Scientist: The target is a bacterial T9SS type A sorting domain-containing protein. Its site mixes greasy strand side chains with loops rich in charged and polar groups, so a binder has to cover the first without leaving the second short of partners. How does an 89-residue minibinder cope?

The target sequence is MKKFVFTFFILLSLANAKINLDVESTVIPKNQSAIIYAYSHKPSILSVYDNSGRIIYNFLNIGNNVYKLQLSKQGLYIIILKEKETNEMKKFILVLP

The starting binder is NNSGKKINYSEEEKESSREFLLELFDEIVERAKEYGSPLYDYVQENPEFEEKYKEKAEDVVKALGDPEESEKKAAEFNEIFAEMIRISQ

Colleague: Every structure and outcome here comes from comparing computed complexes, with nothing measured. Each mutant is judged against the template, meaning the best design so far.

Scientist: True or false: I28L, in helix 1, changes predicted binding very little.

Colleague: False; predicted binding improves. The binder's Ile28 has no steady partner, whereas Leu28 grazes the target's Ile55 and Asn58. Leucine branches farther from the backbone, which may suit both that surface and the helix. I28L joins the template.

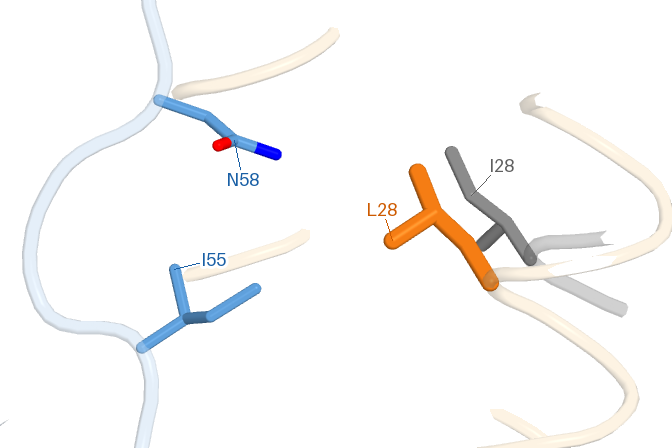
I28L beside target Ile55 and Asn58, with the old side chain gray, the new one orange and target residues blue. In every panel, a dashed line is a polar contact in that particular model; some don't hold up in repeat predictions, and the text doesn't count them.

Scientist: Assume F20I is introduced in helix 1. Is binding predicted to drop?

Colleague: Yes, steeply. The binder's Phe20 lies across the target's Pro43, Ser44, Ile45, Glu83 and Lys84, and with isoleucine the binder cannot be placed reliably. A broad ring probably bridges those two stretches as a short, branched side chain cannot.

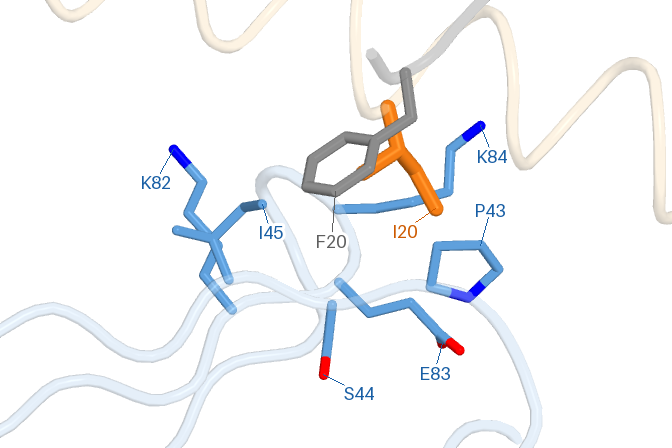
F20I with target Pro43 to Ile45 and Lys82 to Lys84.

Scientist: Is the S17L mutant, also in helix 1, predicted to bind more tightly than the template?

Colleague: No, far less tightly. Either side chain rests on the target's Pro43, but with leucine the target's His41 loses its packing with binder Tyr9 and its hydrogen bond with binder Glu13. The added bulk may displace the helix, and a new salt bridge from binder Glu19 to target Lys84 doesn't compensate.

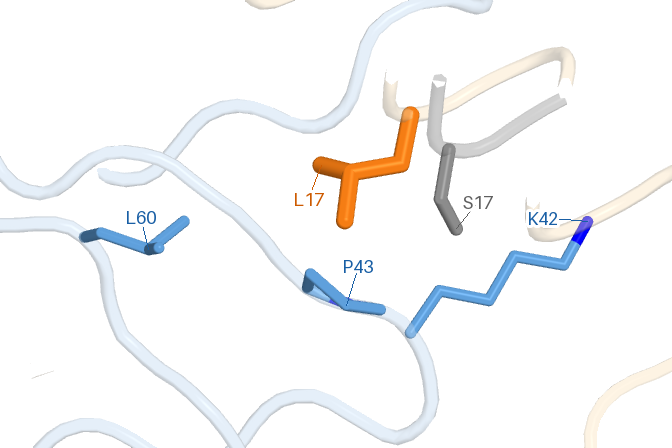
S17L with target Lys42, Pro43 and Leu60.

Scientist: I need a binder at least as good as the template. Does V60F, in helix 3, clear that bar?

Colleague: Yes, it is predicted to match it. The binder's Val60 touches only the target's Leu60, while phenylalanine also reaches Pro43 and Ile62. Elsewhere contacts come and go, with binder Glu13 losing its bond to target His41, so gains and losses may cancel. The template keeps valine.

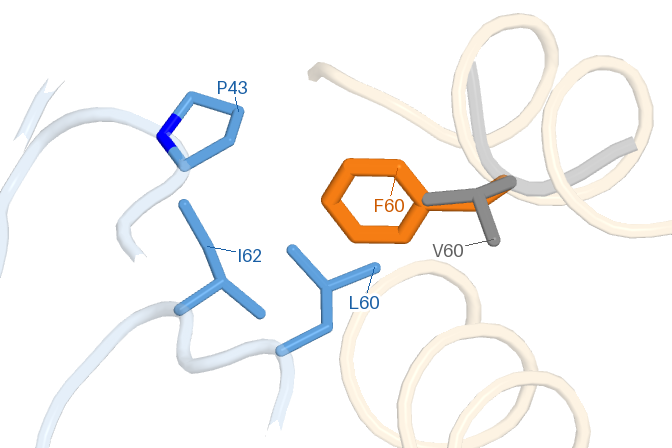
V60F with target Pro43, Leu60 and Ile62.

Scientist: What would you anticipate from F20V?

Colleague: A large decline in predicted binding. The ring's contacts around the target's Pro43 and Glu83 give way to no dependable binding arrangement. Valine is smaller than isoleucine and presumably fails to span the same gap.

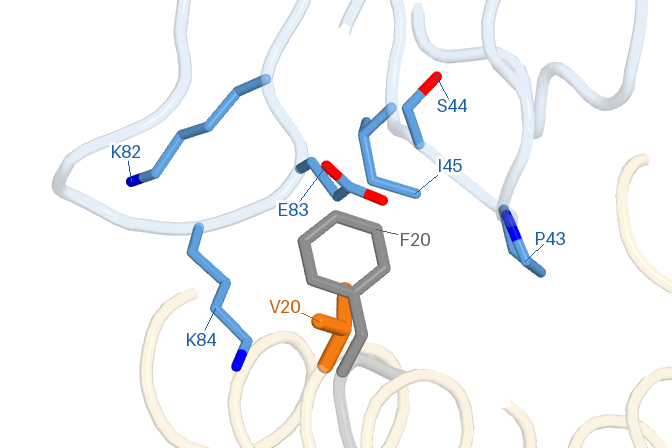
F20V with target Pro43 to Ile45 and Lys82 to Lys84.

Scientist: True or false: F77Y, in helix 4, makes little difference to computed binding.

Colleague: False; it deteriorates. Both rings sit against the target's Leu60, but with tyrosine the binder's Phe81 loses contact with that leucine. The added hydroxyl may be too bulky or too polar for this greasy spot.

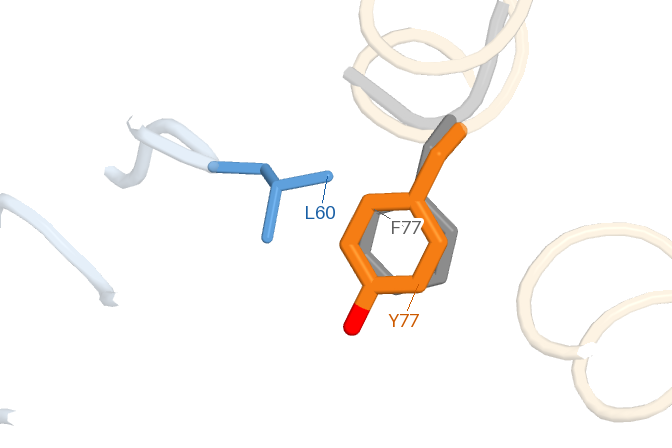
F77Y with target Leu60.

Scientist: Suppose Y35R goes into helix 1. Is binding expected to fall?

Colleague: No, it's expected to rise. The binder's Tyr35 makes no lasting contact, whereas Arg35 hydrogen-bonds to the backbone of the target's Ser52 and leans on Gly53. Arginine is long, flexible and rich in hydrogen-bond donors, which plausibly suits an exposed loop backbone. The template is now I28L+Y35R.

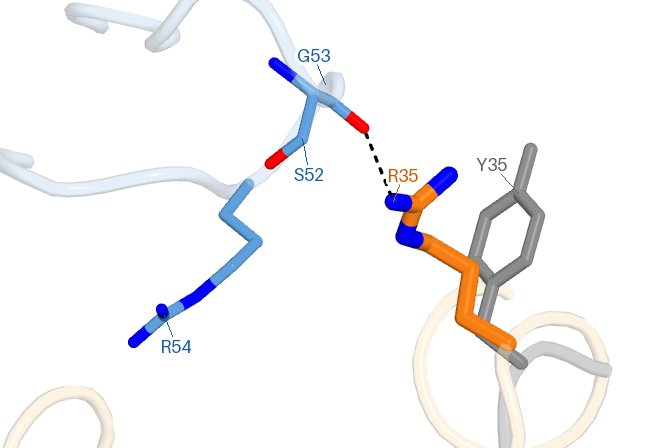
Y35R with target Ser52, Gly53 and Arg54.

Scientist: On this template, does F20V give tighter predicted binding?

Colleague: No, weaker. Of the ring's target partners, valine keeps only Glu83. Salt bridges from binder Glu23 and Glu27 to target Lys84 and Lys82 vanish, and Glu27 ends up near the target's like-charged Glu85. The penalty is milder than before, perhaps because binder Arg35 helps hold the helix in place.

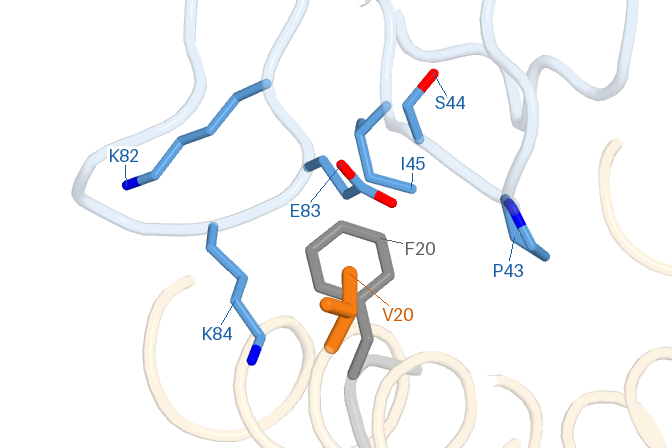
F20V with target Pro43 to Ile45 and Lys82 to Lys84.

Scientist: Does R31V, in helix 1, at least equal the template?

Colleague: No, it is predicted to fall short. The binder's Arg31 lies against the target's Tyr49 and hydrogen-bonds to the Gly53 backbone, and valine reaches neither. Binder Arg35 also lets go of that loop, and binder Glu27 loses its salt bridge, suggesting that Arg31 steadies its neighbours.

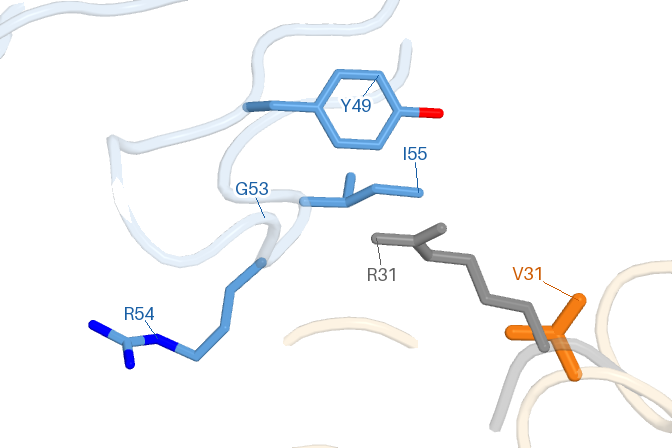
R31V with target Tyr49, Gly53, Arg54 and Ile55.

Scientist: What outcome would you expect for F20T?

Colleague: A decline in modelled binding. Threonine trades the ring's broad packing for a hydrogen bond to the backbone of the target's Glu83, while binder Leu64 leaves target Ile62. A polar bond apparently cannot replace that much buried surface.

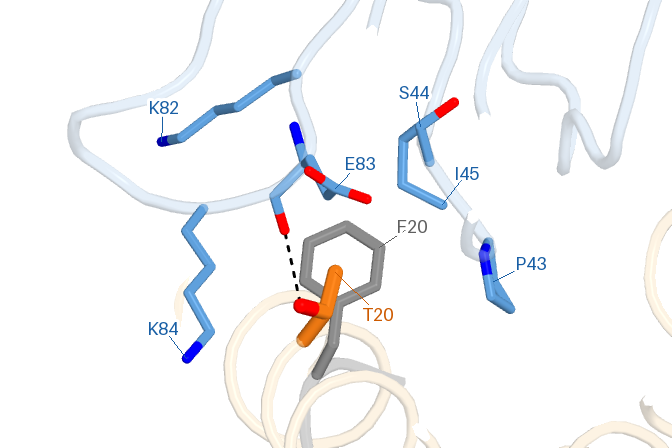
F20T with target Pro43 to Ile45 and Lys82 to Lys84.

Scientist: True or false: E23Q, in helix 1, leaves predicted binding much as it is.

Colleague: True. The binder's Glu23 forms a salt bridge with the target's Lys84, and neutral glutamine finds no steady partner. Water competes well for exposed charges, which may be why the pair is worth so little. The template keeps Glu23.

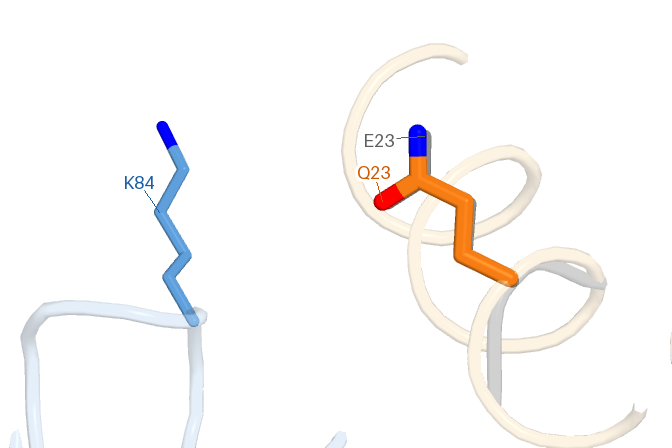
E23Q with target Lys84.

Scientist: Assume E13Y is made, early in helix 1. Is binding predicted to drop?

Colleague: Yes, sharply. The binder's Glu13 hydrogen-bonds to the target's His41 and rests against Lys42. Tyrosine still meets Lys42 but bonds to the His41 backbone, while binder Tyr9 loses its own bond to that backbone and binder Ser16 loses those to target Lys42 and Glu85. The ring seems to disrupt a close-fitting polar network.

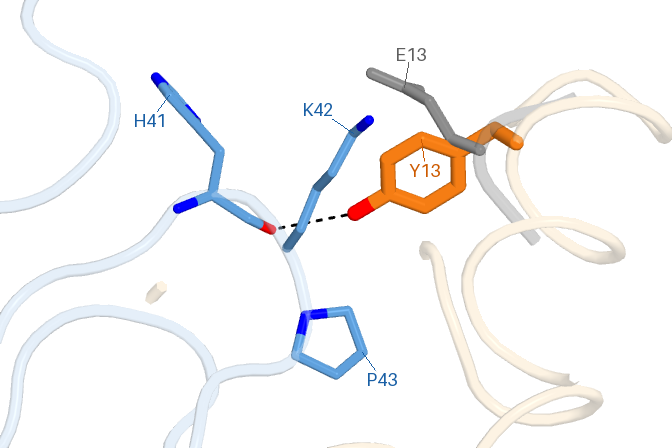
E13Y with target His41, Lys42 and Pro43.

Scientist: Is the I85V mutant, in helix 4, modelled as binding more tightly than the template?

Colleague: No, much less tightly. The binder's Ile85 packs against the target's Tyr57, whereas valine, one carbon smaller, meets Ile55 instead. Losing the aromatic partner may matter, though the contacts don't fully explain so large a drop.

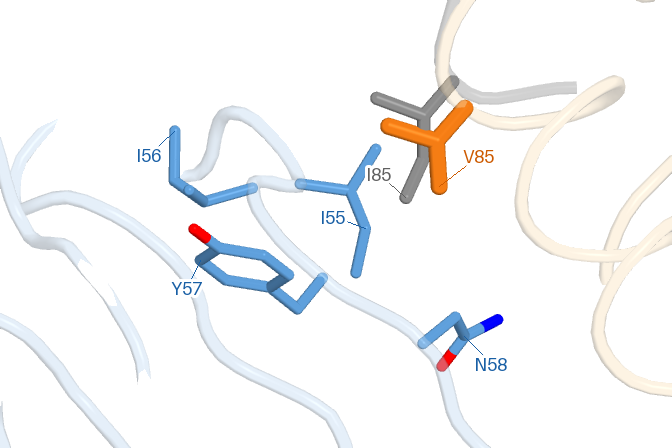
I85V with target Ile55, Ile56, Tyr57 and Asn58.

Scientist: I want nothing weaker than the template. Does F77L qualify?

Colleague: Yes, and it is predicted to surpass it. The binder's Phe77 presses on the target's Leu60, which leucine only brushes. Binder Phe81 also loses target Phe59 and Leu60, so the contacts don't explain the gain. Since tyrosine fares worse here, a smaller nonpolar side chain may simply fit more easily. The template becomes I28L+Y35R+F77L.

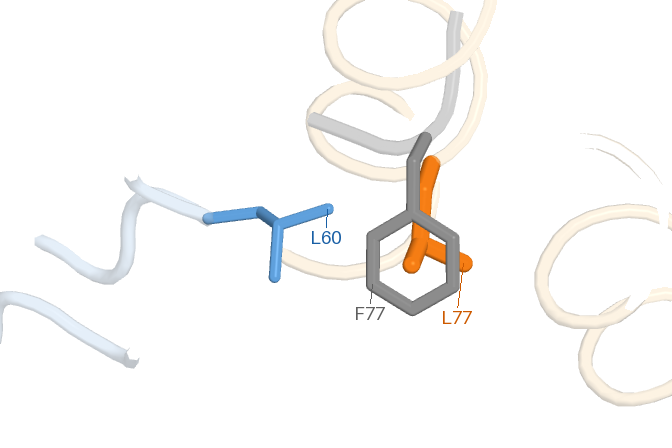
F77L with target Leu60.

Scientist: And if the edit is E13S, what do you anticipate?

Colleague: A steep decline in computed binding. Serine lacks glutamate's hydrogen bond to the target's His41 and hardly reaches Lys42, which also loses its bond to binder Ser16. With tyrosine failing too, the position seems to need glutamate's particular reach, and possibly its charge.

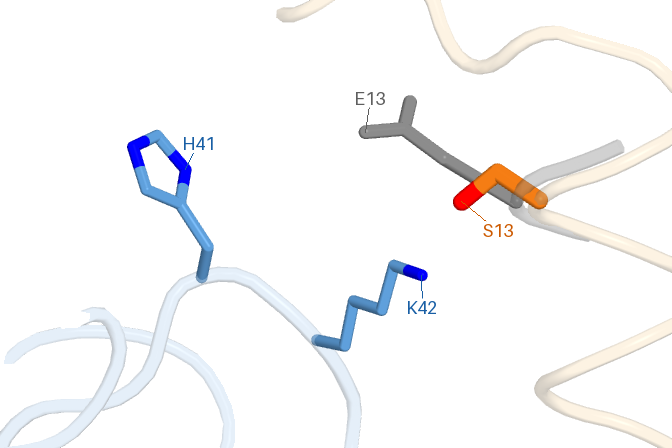
E13S with target His41 and Lys42.

Scientist: True or false: F81V, in helix 4, hardly alters predicted binding.

Colleague: False; it deteriorates badly. In this template the binder's Phe81 covers the target's Ile45 and Asn58, and valine retains only Asn58. Other binder residues gain contact with target Leu60, but that apparently cannot replace a ring reaching Ile45.

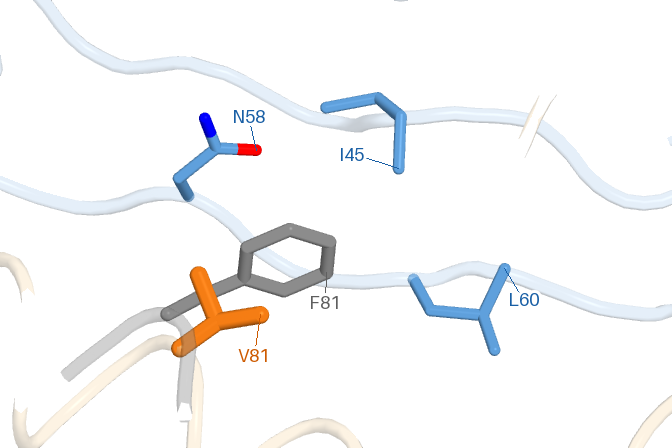
F81V with target Ile45, Asn58 and Leu60.

Scientist: Suppose F20H is introduced. Is binding expected to weaken?

Colleague: Yes, greatly. Histidine keeps the target's Glu83 and Lys84, adding a hydrogen bond to the Lys84 backbone, but gives up Pro43, Ser44 and Ile45. A flat ring alone seems insufficient; the position probably needs one that is both large and nonpolar.

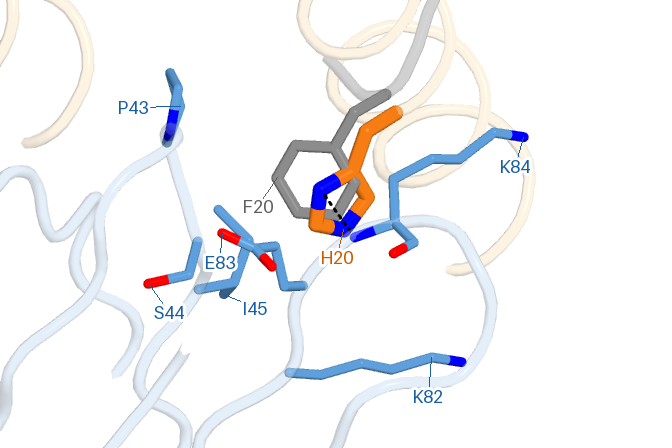
F20H with target Pro43 to Ile45 and Lys82 to Lys84.

Scientist: Does Y9F, in the loop before helix 1, tighten predicted binding?

Colleague: No, it loosens it considerably. Both rings lie on the target's His41 and Lys42, but only tyrosine hydrogen-bonds to the His41 backbone. Binder Ser16 also loses its bond to target Lys42, and binder Leu64 leaves target Ile62. The hydroxyl likely pins this end of the interface.

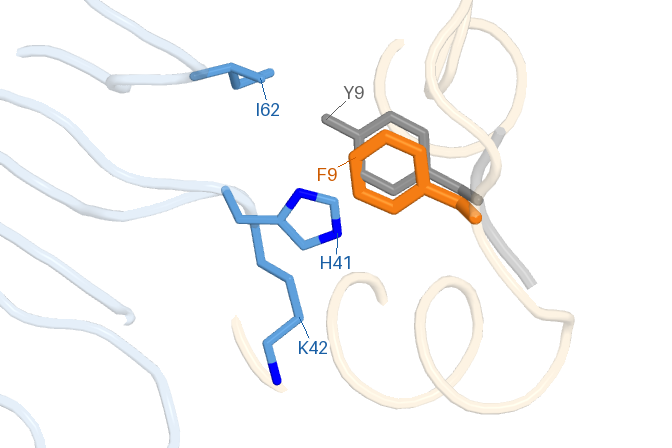
Y9F with target His41, Lys42 and Ile62.

Scientist: Which design comes out best overall?

Colleague: I28L+Y35R+F77L, which has a confidently modelled interface and is predicted to bind far better than the start.

Its sequence is NNSGKKINYSEEEKESSREFLLELFDELVERAKERGSPLYDYVQENPEFEEKYKEKAEDVVKALGDPEESEKKAAELNEIFAEMIRISQ

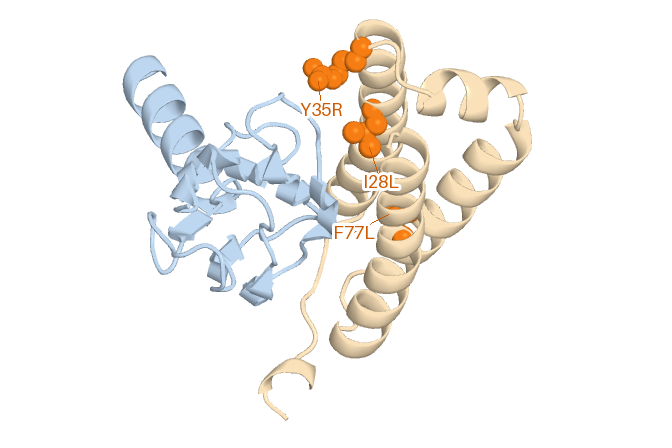
The final complex, with the target pale blue, the binder pale orange and the side chains changed by I28L+Y35R+F77L as orange spheres.

Scientist: So what does this target want from a binder?

Colleague: The predictions favor a nonpolar centre with polar anchors on either side. In the centre, the binder's Phe20 spans the target's Pro43 to Ile45 and Glu83 to Lys84, binder Phe81 covers target Ile45, and binder Ile85 meets target Tyr57. Leucine is preferred among the residues compared at binder positions 28 and 77.

On one side, they favor the binder's Tyr9 hydroxyl and Glu13 carboxylate at the target's His41, with a small residue at binder position 17. On the other, they favor long hydrogen-bond donors, the binder's Arg31 and Arg35, at the backbone of the target's Gly53 and Ser52. Binder position 23 tolerates glutamine, and position 60 tolerates phenylalanine.

They argue against shrinking binder positions 20, 31, 81 or 85, putting a polar residue at 20, adding bulk at 17 or 77, or disturbing the hydrogen bonds around the target's His41. Extra contacts elsewhere do not make up for losing those anchors.